# Changing a minibinder against a DUF4468 protein

The target is a DUF4468 domain-containing protein from Bacteroidota.

Target sequence: MSKKFKLFLLFFLLITSSITYAQKREVEKSVKAADVPEEARLWLKDAYEGKSRVKWYFQTDGEKEVYEAKLKWKKKWHSVEFLPSGEILNIEILITIKELPEDVYENMVQYFTANYQRYKIDRIQIQYTGESDDLEDLIDENEVAEQLILQYEVEYFGREKGENKMWEGHFDRLGKMLKKRVIELNSTDILDF

Starting binder: MDEFFDSLSDFDLEVFSLFAMRYMQRNGIPQDDLFDFIQTEEFARFMARFARRVLGGGDDDDQ

Co-folded model of the target and the binder:
């Protein structure tokens, strides 16, 4: 048993002792399309014309309920979230670090190095929030309306005061921090495949 | 397995540990089953995905 493997076991044990309280808060499950609000299904069909393979999920944290469509569109993963009413909340598009504008990436790095002892970016999504019609035009017309709110949702690991945690940060279109939170290990914000 | 762990920095081991705990939690694998889980082919596949996703520098399309 290598020294690094023993160290893994130690870290795992330490994490175990810190997460047991949060385990009850979030649930995510696959759902059949027939169980999704009709308005959400129709919106998705109209925006993503010709797309036949969509995975639907239902998520809750005990207070809010969300339906999520996960699909690959033009070689990128899209996550589209809807209220139980069928009203669209947002579209998130998975991107790589290399796809960030250089100045946006530099601003993010400046934030991370100023606020953490160590960090590692795990995942970056472009999040678009706005009116239903503007979000539809984003997809089927490839048009970014001025009133759409663009944020970068970054999932990352950051050591603060000696403790390494999973974080979700929202950065504005310039790469400036807007808000952050610690990701609970039972959260649906990070998809493991 | 020892080669995988020996290749990781201490920080990347912390990251891996967080990632592993989240995976077990989401897949209903009890924390007490860790030693059984790490001997499965499922865990071997998980290690491979971690290497691509977290160590590969953003070449990640497995969502």
């Amino acid at each position: 048993m290598s020294k690094k493997f023993k160290l893994f076991l130690l870290f795992f044990l330490l994490i175990t002792s810190s997460i047991t309280y949060a385990q009850k808060r979030e649930v995510e499950k696959s759902v059949k399309a027939a169980d999704v609000p009709e308005e959400a299904r129709l919106w998705l069909k109209d925006a993503y014309e010709g797309k036949s393979r969509v995975k639907w999920y239902f998520q809750t944290d005990g207070e809010k309920e969300v339906y999520e469509a996960k699909l690959k569109w033009k070689k990128k993963w899209h996550s589209v979230e809807f209220l139980p009413s069928g009203e669209i909340l947002n579209i998130e598009i998975l991107i790589t670090i290399k796809e960030l504008p250089e100045d946006v990436y530099e601003n993010m790095v400046q934030y991370f190095t100023a606020n953490y002892q160590r960090y590692k970016i795990d995942r970056i999504q472009i999040q678009y929030t706005g009116e239903s019609d503007d979000l539809e035009d984003l997809i089927d017309e490839n048009e970014v309306a001025e009133q759409l709110i663009l944020q970068y949702e970054v999932e990352y690991f950051g050591r603060e005061k000696g403790e390494n945690k999973m974080w979700e940060g929202h950065f504005d279109r310039l790469g400036k921090m807007l808000k952050k939170r610690v990701i609970e290990l039972n959260s649906t914000d990070i998809l493991d495949f | 397995m020892d080669e995988f762990f020996d290749s990781l920095s201490d920080f990347d081991l912390e990251v891996f540990s967080l990632f592993a705990m989240r995976y077990m939690q989401r897949n209903g694998i009890p924390q007490d089953d860790l030693f059984d889980f790490i001997q499965t082919e499922e865990f071997a596949r998980f290690m491979a995905r971690f290497a691509r996703r977290v160590l590969g520098g953003g070449d990640d399309d497995d969502q």

Every structure and outcome here is a computed prediction, not a measurement.

1. In the binder's second helix, Asp10 pairs with target Lys4, while Glu14, Phe16 and Gln25 touch target Arg159, Phe8 and Asn186, respectively. What should Asp10Thr, Glu14Leu, Phe16Tyr and Gln25Glu together do to binding? They are expected to diminish it. No reliable pose emerges; lost salt bridges may contribute.

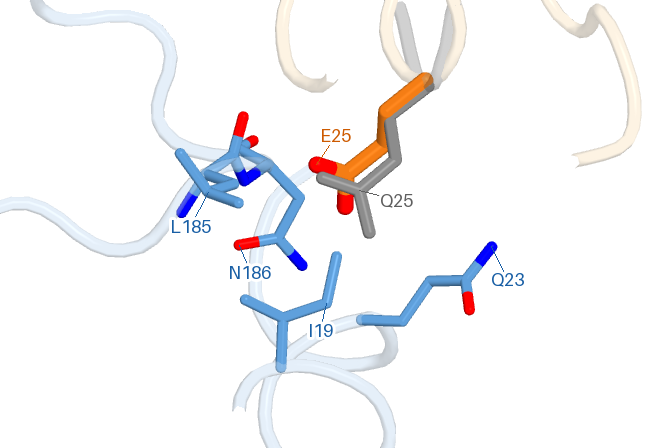
Gln25Glu overlaid on the earlier pose near target Leu185 and Asn186, with the old side chain gray, the new orange and target residues blue. Dashes in these pictures mark polar contacts in a single prediction; the text follows the consensus of the predictions, so the two can differ.

2. Binder Asp10 and Glu14 form salt bridges, Arg26 grazes target Asp192, and fourth-helix Arg49 contacts target Phe193. Are Asp10Asn, Glu14Pro, Arg26Lys and Arg49Glu likely to hurt? Yes, predicted binding falls. The placement is uncertain, and proline may disrupt the second helix.

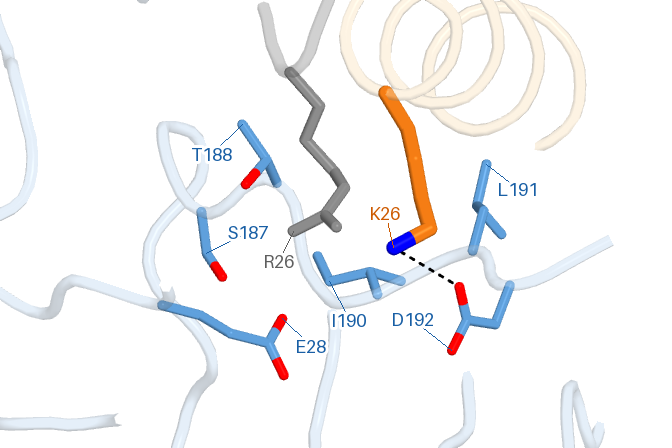
Arg26Lys near target Ser187 and Asp192.

3. Binder Leu13 rests against target Leu7 and Phe11, while Arg22 pairs with target Asp192 and hydrogen-bonds to nearby backbone. Does Leu13His with Arg22Val improve on the start? No, it is a predicted step backward, with no dependable pose. Histidine probably suits the greasy patch poorly, and valine cannot replace arginine's polar bonds.

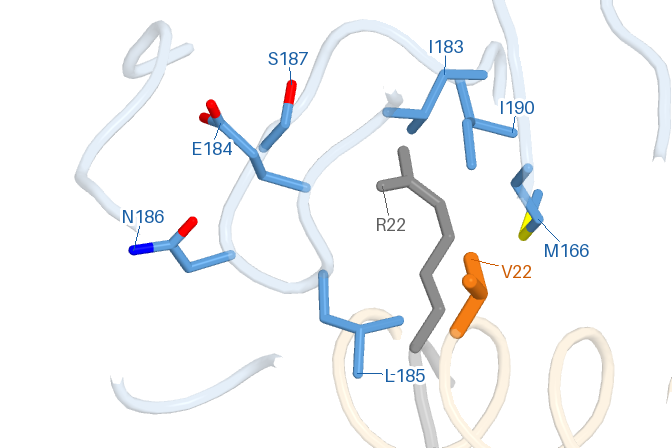
Arg22Val near target Leu185, Ser187 and Ile190.

4. Binder Asp2, in the first helix, touches target Ser2, and Leu18 nestles among target Ile15, Phe157 and Met166. Would Asp2Glu with Leu18Gly hurt how the binder sticks? Yes, it is predicted to. The model cannot place this mutant confidently; glycine plausibly leaves a cavity and loosens the helix.

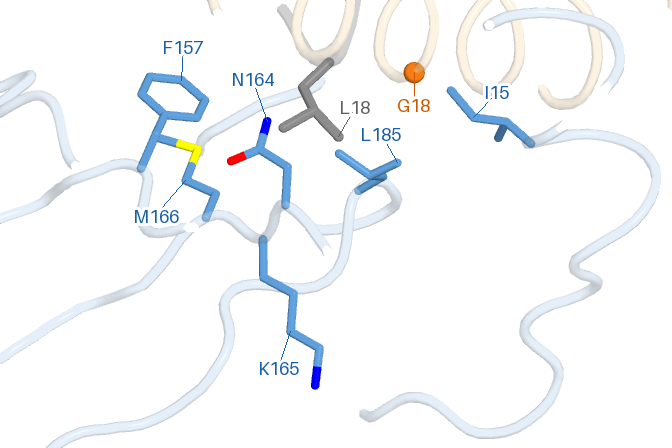
Leu18Gly among target Ile15, Phe157 and Met166.

5. Binder Phe11 lies against target Arg118, Leu18 and Phe19 against target Phe157, and third-helix Phe35 against target Leu9. Do Phe11Lys, Leu18Ala, Phe19His and Phe35Leu make a stronger binder? No, a weaker one is predicted, its pose unresolved. Reduced hydrophobic packing and a positive lysine near target arginines are both suspects.

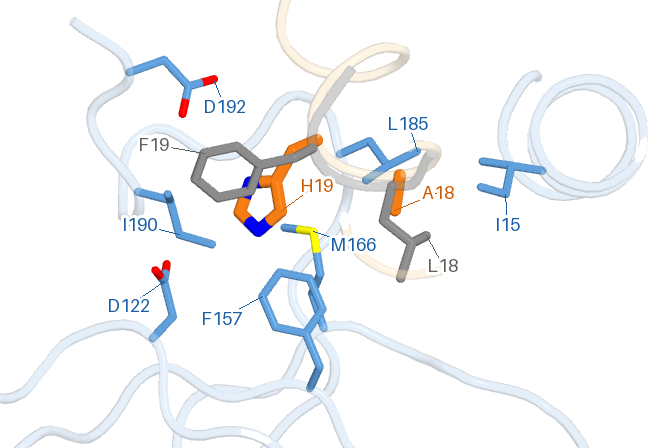
Leu18Ala and Phe19His overlaid on the earlier pose near target Phe157 and Met166.

6. Binder Asp6 hydrogen-bonds to target Ser2, while Val15, Arg49 and Arg53 meet target Phe157, Phe193 and Asp122, respectively. Are Asp6Ser, Val15Lys, Arg49Met and Arg53Lys an upgrade? No, a predicted downgrade. Without a trustworthy pose, one guess is that Lys15 brings charge into a nonpolar contact.

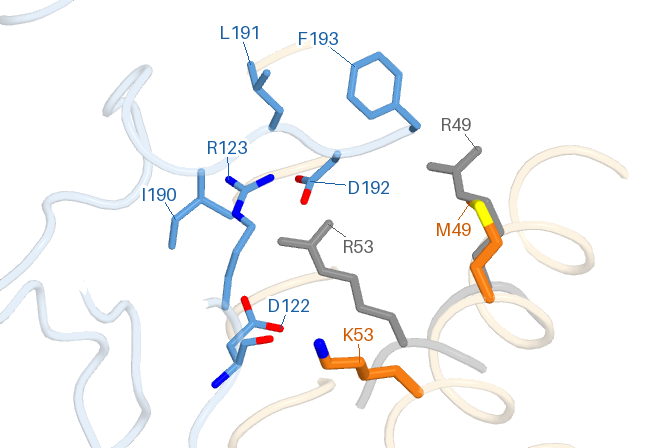
Arg53Lys and Arg49Met overlaid on the earlier pose near target Asp122 and Phe193.

7. In the first helix, binder Phe5 lies against target Phe5 and Phe8, and Asp6 bonds to target Ser2. What is the expected effect of Phe5Asn with Asp6Asn? Binding should diminish. No clear pose forms, perhaps because small, polar asparagine cannot fill the aromatic cluster.

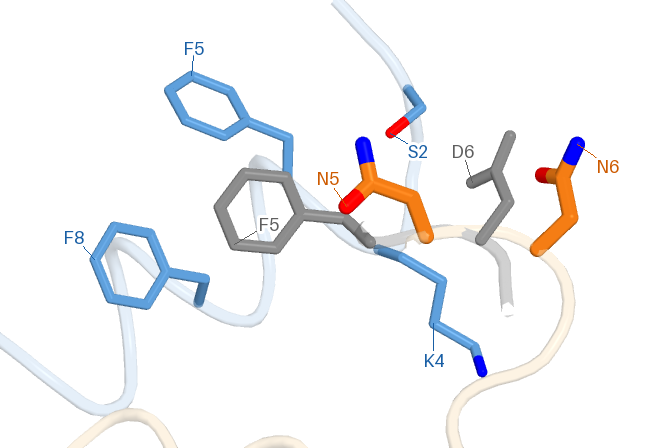
Phe5Asn and Asp6Asn overlaid on the earlier pose near target Ser2, Phe5 and Phe8.

8. Binder Phe5 meets target Phe8, Gln25 target Asn186, Arg53 target Asp122, and terminal Gln63 target Trp77 and Arg123. Are Phe5Ala, Gln25His, Arg53Lys and Gln63Arg likely to harm the interaction? Yes, the prediction worsens. The pose is doubtful, though losing the ring at position 5 could again matter.

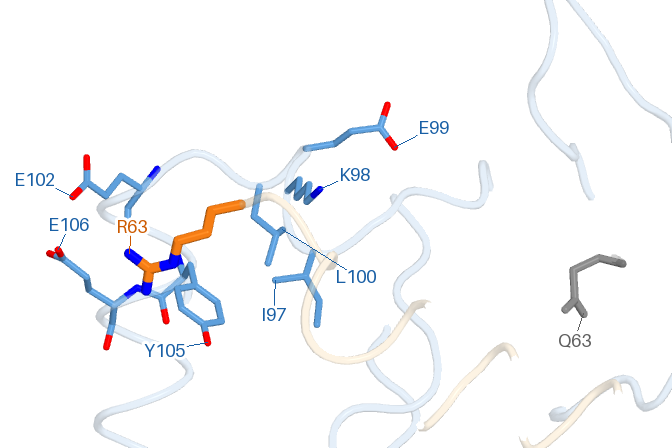
Gln63Arg overlaid on the earlier pose near target Ile97, Glu102 and Tyr105.

9. Binder Asp2 touches target Ser2, Phe5 and Phe16 flank target Phe8, and Phe11 meets target Arg118 and Arg159. Do Asp2Glu, Phe5Met, Phe11Trp and Phe16Ile improve on the current lead, still the starting design? No, they are a predicted step backward, lacking a settled pose. Hydrophobicity alone may not substitute for phenylalanine's shape around target Phe8.

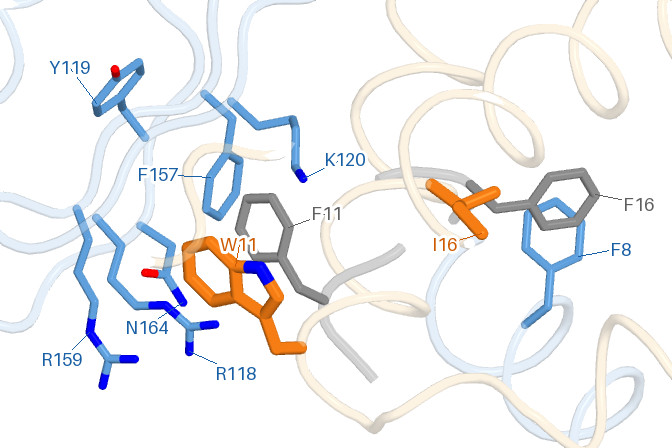
Phe11Trp and Phe16Ile near target Phe8, Arg118 and Arg159.

10. Binder Phe11 lies among target Arg118, Tyr119, Arg159 and Asn164, while Arg49 contacts target Phe193. Would Phe11Glu with Arg49Asn hurt? No, the pair is predicted to help greatly, and this mutant becomes the current lead. The pose shifts: Glu11 touches target Arg118 and makes a backbone hydrogen bond with it, binder Asp12 switches its salt bridge from target Lys120 to Arg118, and Asn49 has no lasting contact. An acid plausibly suits this positive patch, but neither change is tested alone.

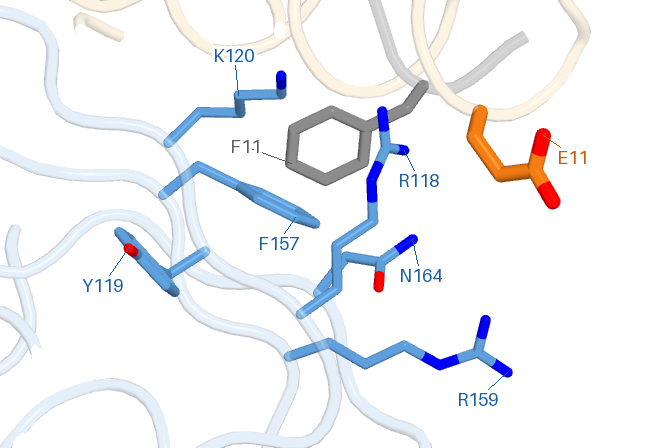
Phe11Glu near target Arg118, Lys120 and Arg159.

11. In the shifted pose, binder Ala20 touches target Phe8, and Arg22 pairs with target Glu155 while lying along Met166, Ile183 and Leu185. Does Ala20Gly with Arg22Gln make a stronger binder? No, a far weaker one is predicted. Gln22 keeps the packing but offers target Glu155 only a hydrogen bond, and Gly20 merely brushes target Phe12. The lost charge pairing and a floppier helix could both contribute.

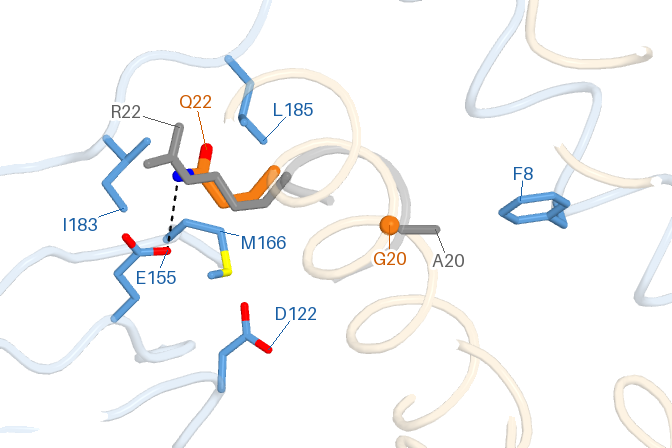
Arg22Gln and Ala20Gly near target Glu155, Met166 and Phe8.

12. Binder Phe19 now sits against target Lys120, Ile121, Phe157 and Met166, while Arg26 pairs with target Asp122 and Glu155. Is Phe19Asp with Arg26Tyr an upgrade? No, a large predicted downgrade, with no credible pose. Aspartate would probably bury a charge, and tyrosine cannot form salt bridges.

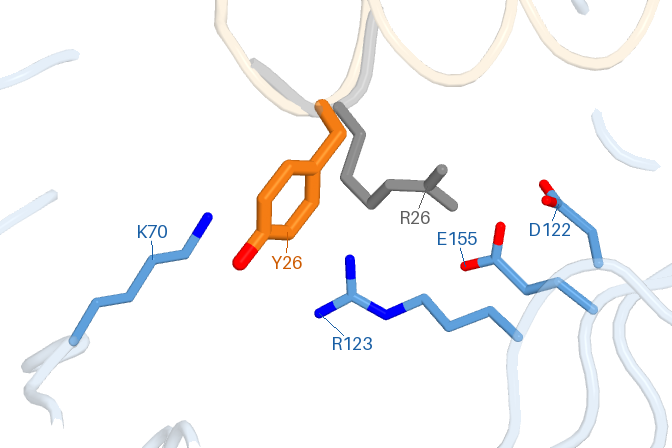
Arg26Tyr overlaid on the earlier pose near target Asp122, Arg123 and Glu155.

13. Binder Phe16 touches target Phe8, Leu18 and Phe19 share target Phe157 and Met166, and the tail's Asp59 has no stable partner. What should Phe16Leu, Leu18Ile, Phe19Ile and Asp59Ser do? They are expected to diminish binding sharply, and the pose becomes unreliable. The helix changes all stay hydrophobic, so shape may matter.

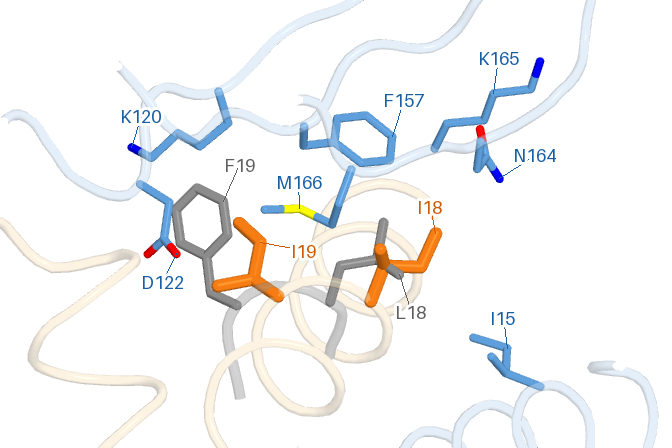
Leu18Ile and Phe19Ile near target Phe157 and Met166.

14. Binder Met21 contacts target Phe11, Phe12, Ile15 and Leu185, while Gly58, Asp59 and Asp60 hold nothing steadily. Are Met21Val, Gly58Asp, Asp59Phe and Asp60Gly likely to hurt? No, they should help, and this mutant becomes the current lead. Val21 trades target Phe11 for Thr16, and Asp58 skims target Ile97. Phe59 rests on target Lys120 and bonds backbone to backbone with Ile121, while Gly60 makes a backbone hydrogen bond with target Tyr119. Anchoring the tail along this strand may explain the gain, though Val21 could share the credit.

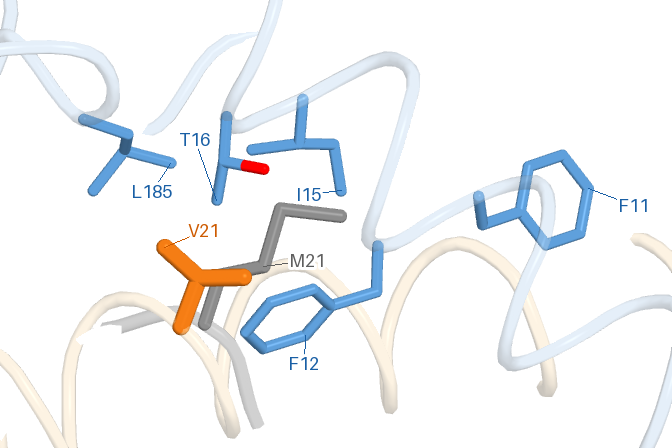
Met21Val among target Phe11, Phe12, Ile15, Thr16 and Leu185.

15. Binder Asp2 touches target Ser2, Glu14 hydrogen-bonds to target Asn164, Val15 meets target Lys120 and Phe157, and Asp58 grazes target Ile97. Do Asp2Thr, Glu14Ile, Val15Ile and Asp58Glu improve on the current lead? No, they are a predicted step backward. Thr2, Ile14 and Ile15 keep the packing, but the bond to target Asn164 disappears, Glu58 finds no steady partner, and Phe59 loses its hold. Those losses probably outweigh a new salt bridge between binder Glu11 and target Arg159.

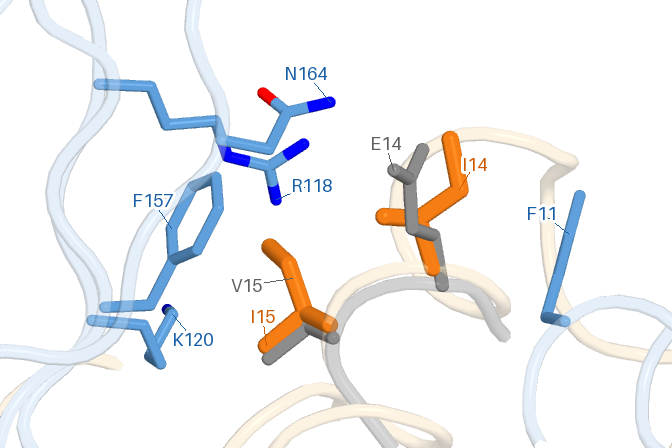
Val15Ile and Glu14Ile near target Lys120, Phe157 and Asn164.

The best design is mutant 14, carrying Phe11Glu, Met21Val, Arg49Asn, Gly58Asp, Asp59Phe and Asp60Gly. It has a confidently modelled interface and is predicted to bind far better than the start.

Final binder: MDEFFDSLSDEDLEVFSLFAVRYMQRNGIPQDDLFDFIQTEEFARFMANFARRVLGGDFGDDQ

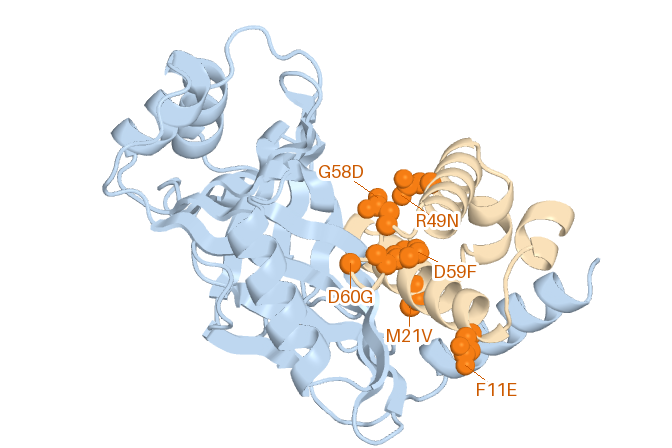
The final complex, with the target pale blue, the binder pale orange and changed side chains as orange spheres.

What does this target want? Since changes always come in groups, each preference is an inference. The predictions favor hydrophobic binder residues along the target's N-terminal helix: phenylalanines at 5 and 16, leucine at 13 and valine at 21. Around target Phe157 and Met166, they favor binder Val15, Leu18 and Phe19.

They also favor matched polar groups: binder Asp10 by target Lys4, Glu11 by target Arg118, Glu14 by target Asn164, and arginines at 22 and 26 facing the acidic patch of target Glu155 and Asp122. A tail with Phe59 and Gly60 lying along target Tyr119 to Ile121 appears useful. The predictions argue against glycine or proline within the second helix, charges in its hydrophobic contacts, reshaping its close-fitting side chains, and neutralizing binder Arg22 or Arg26.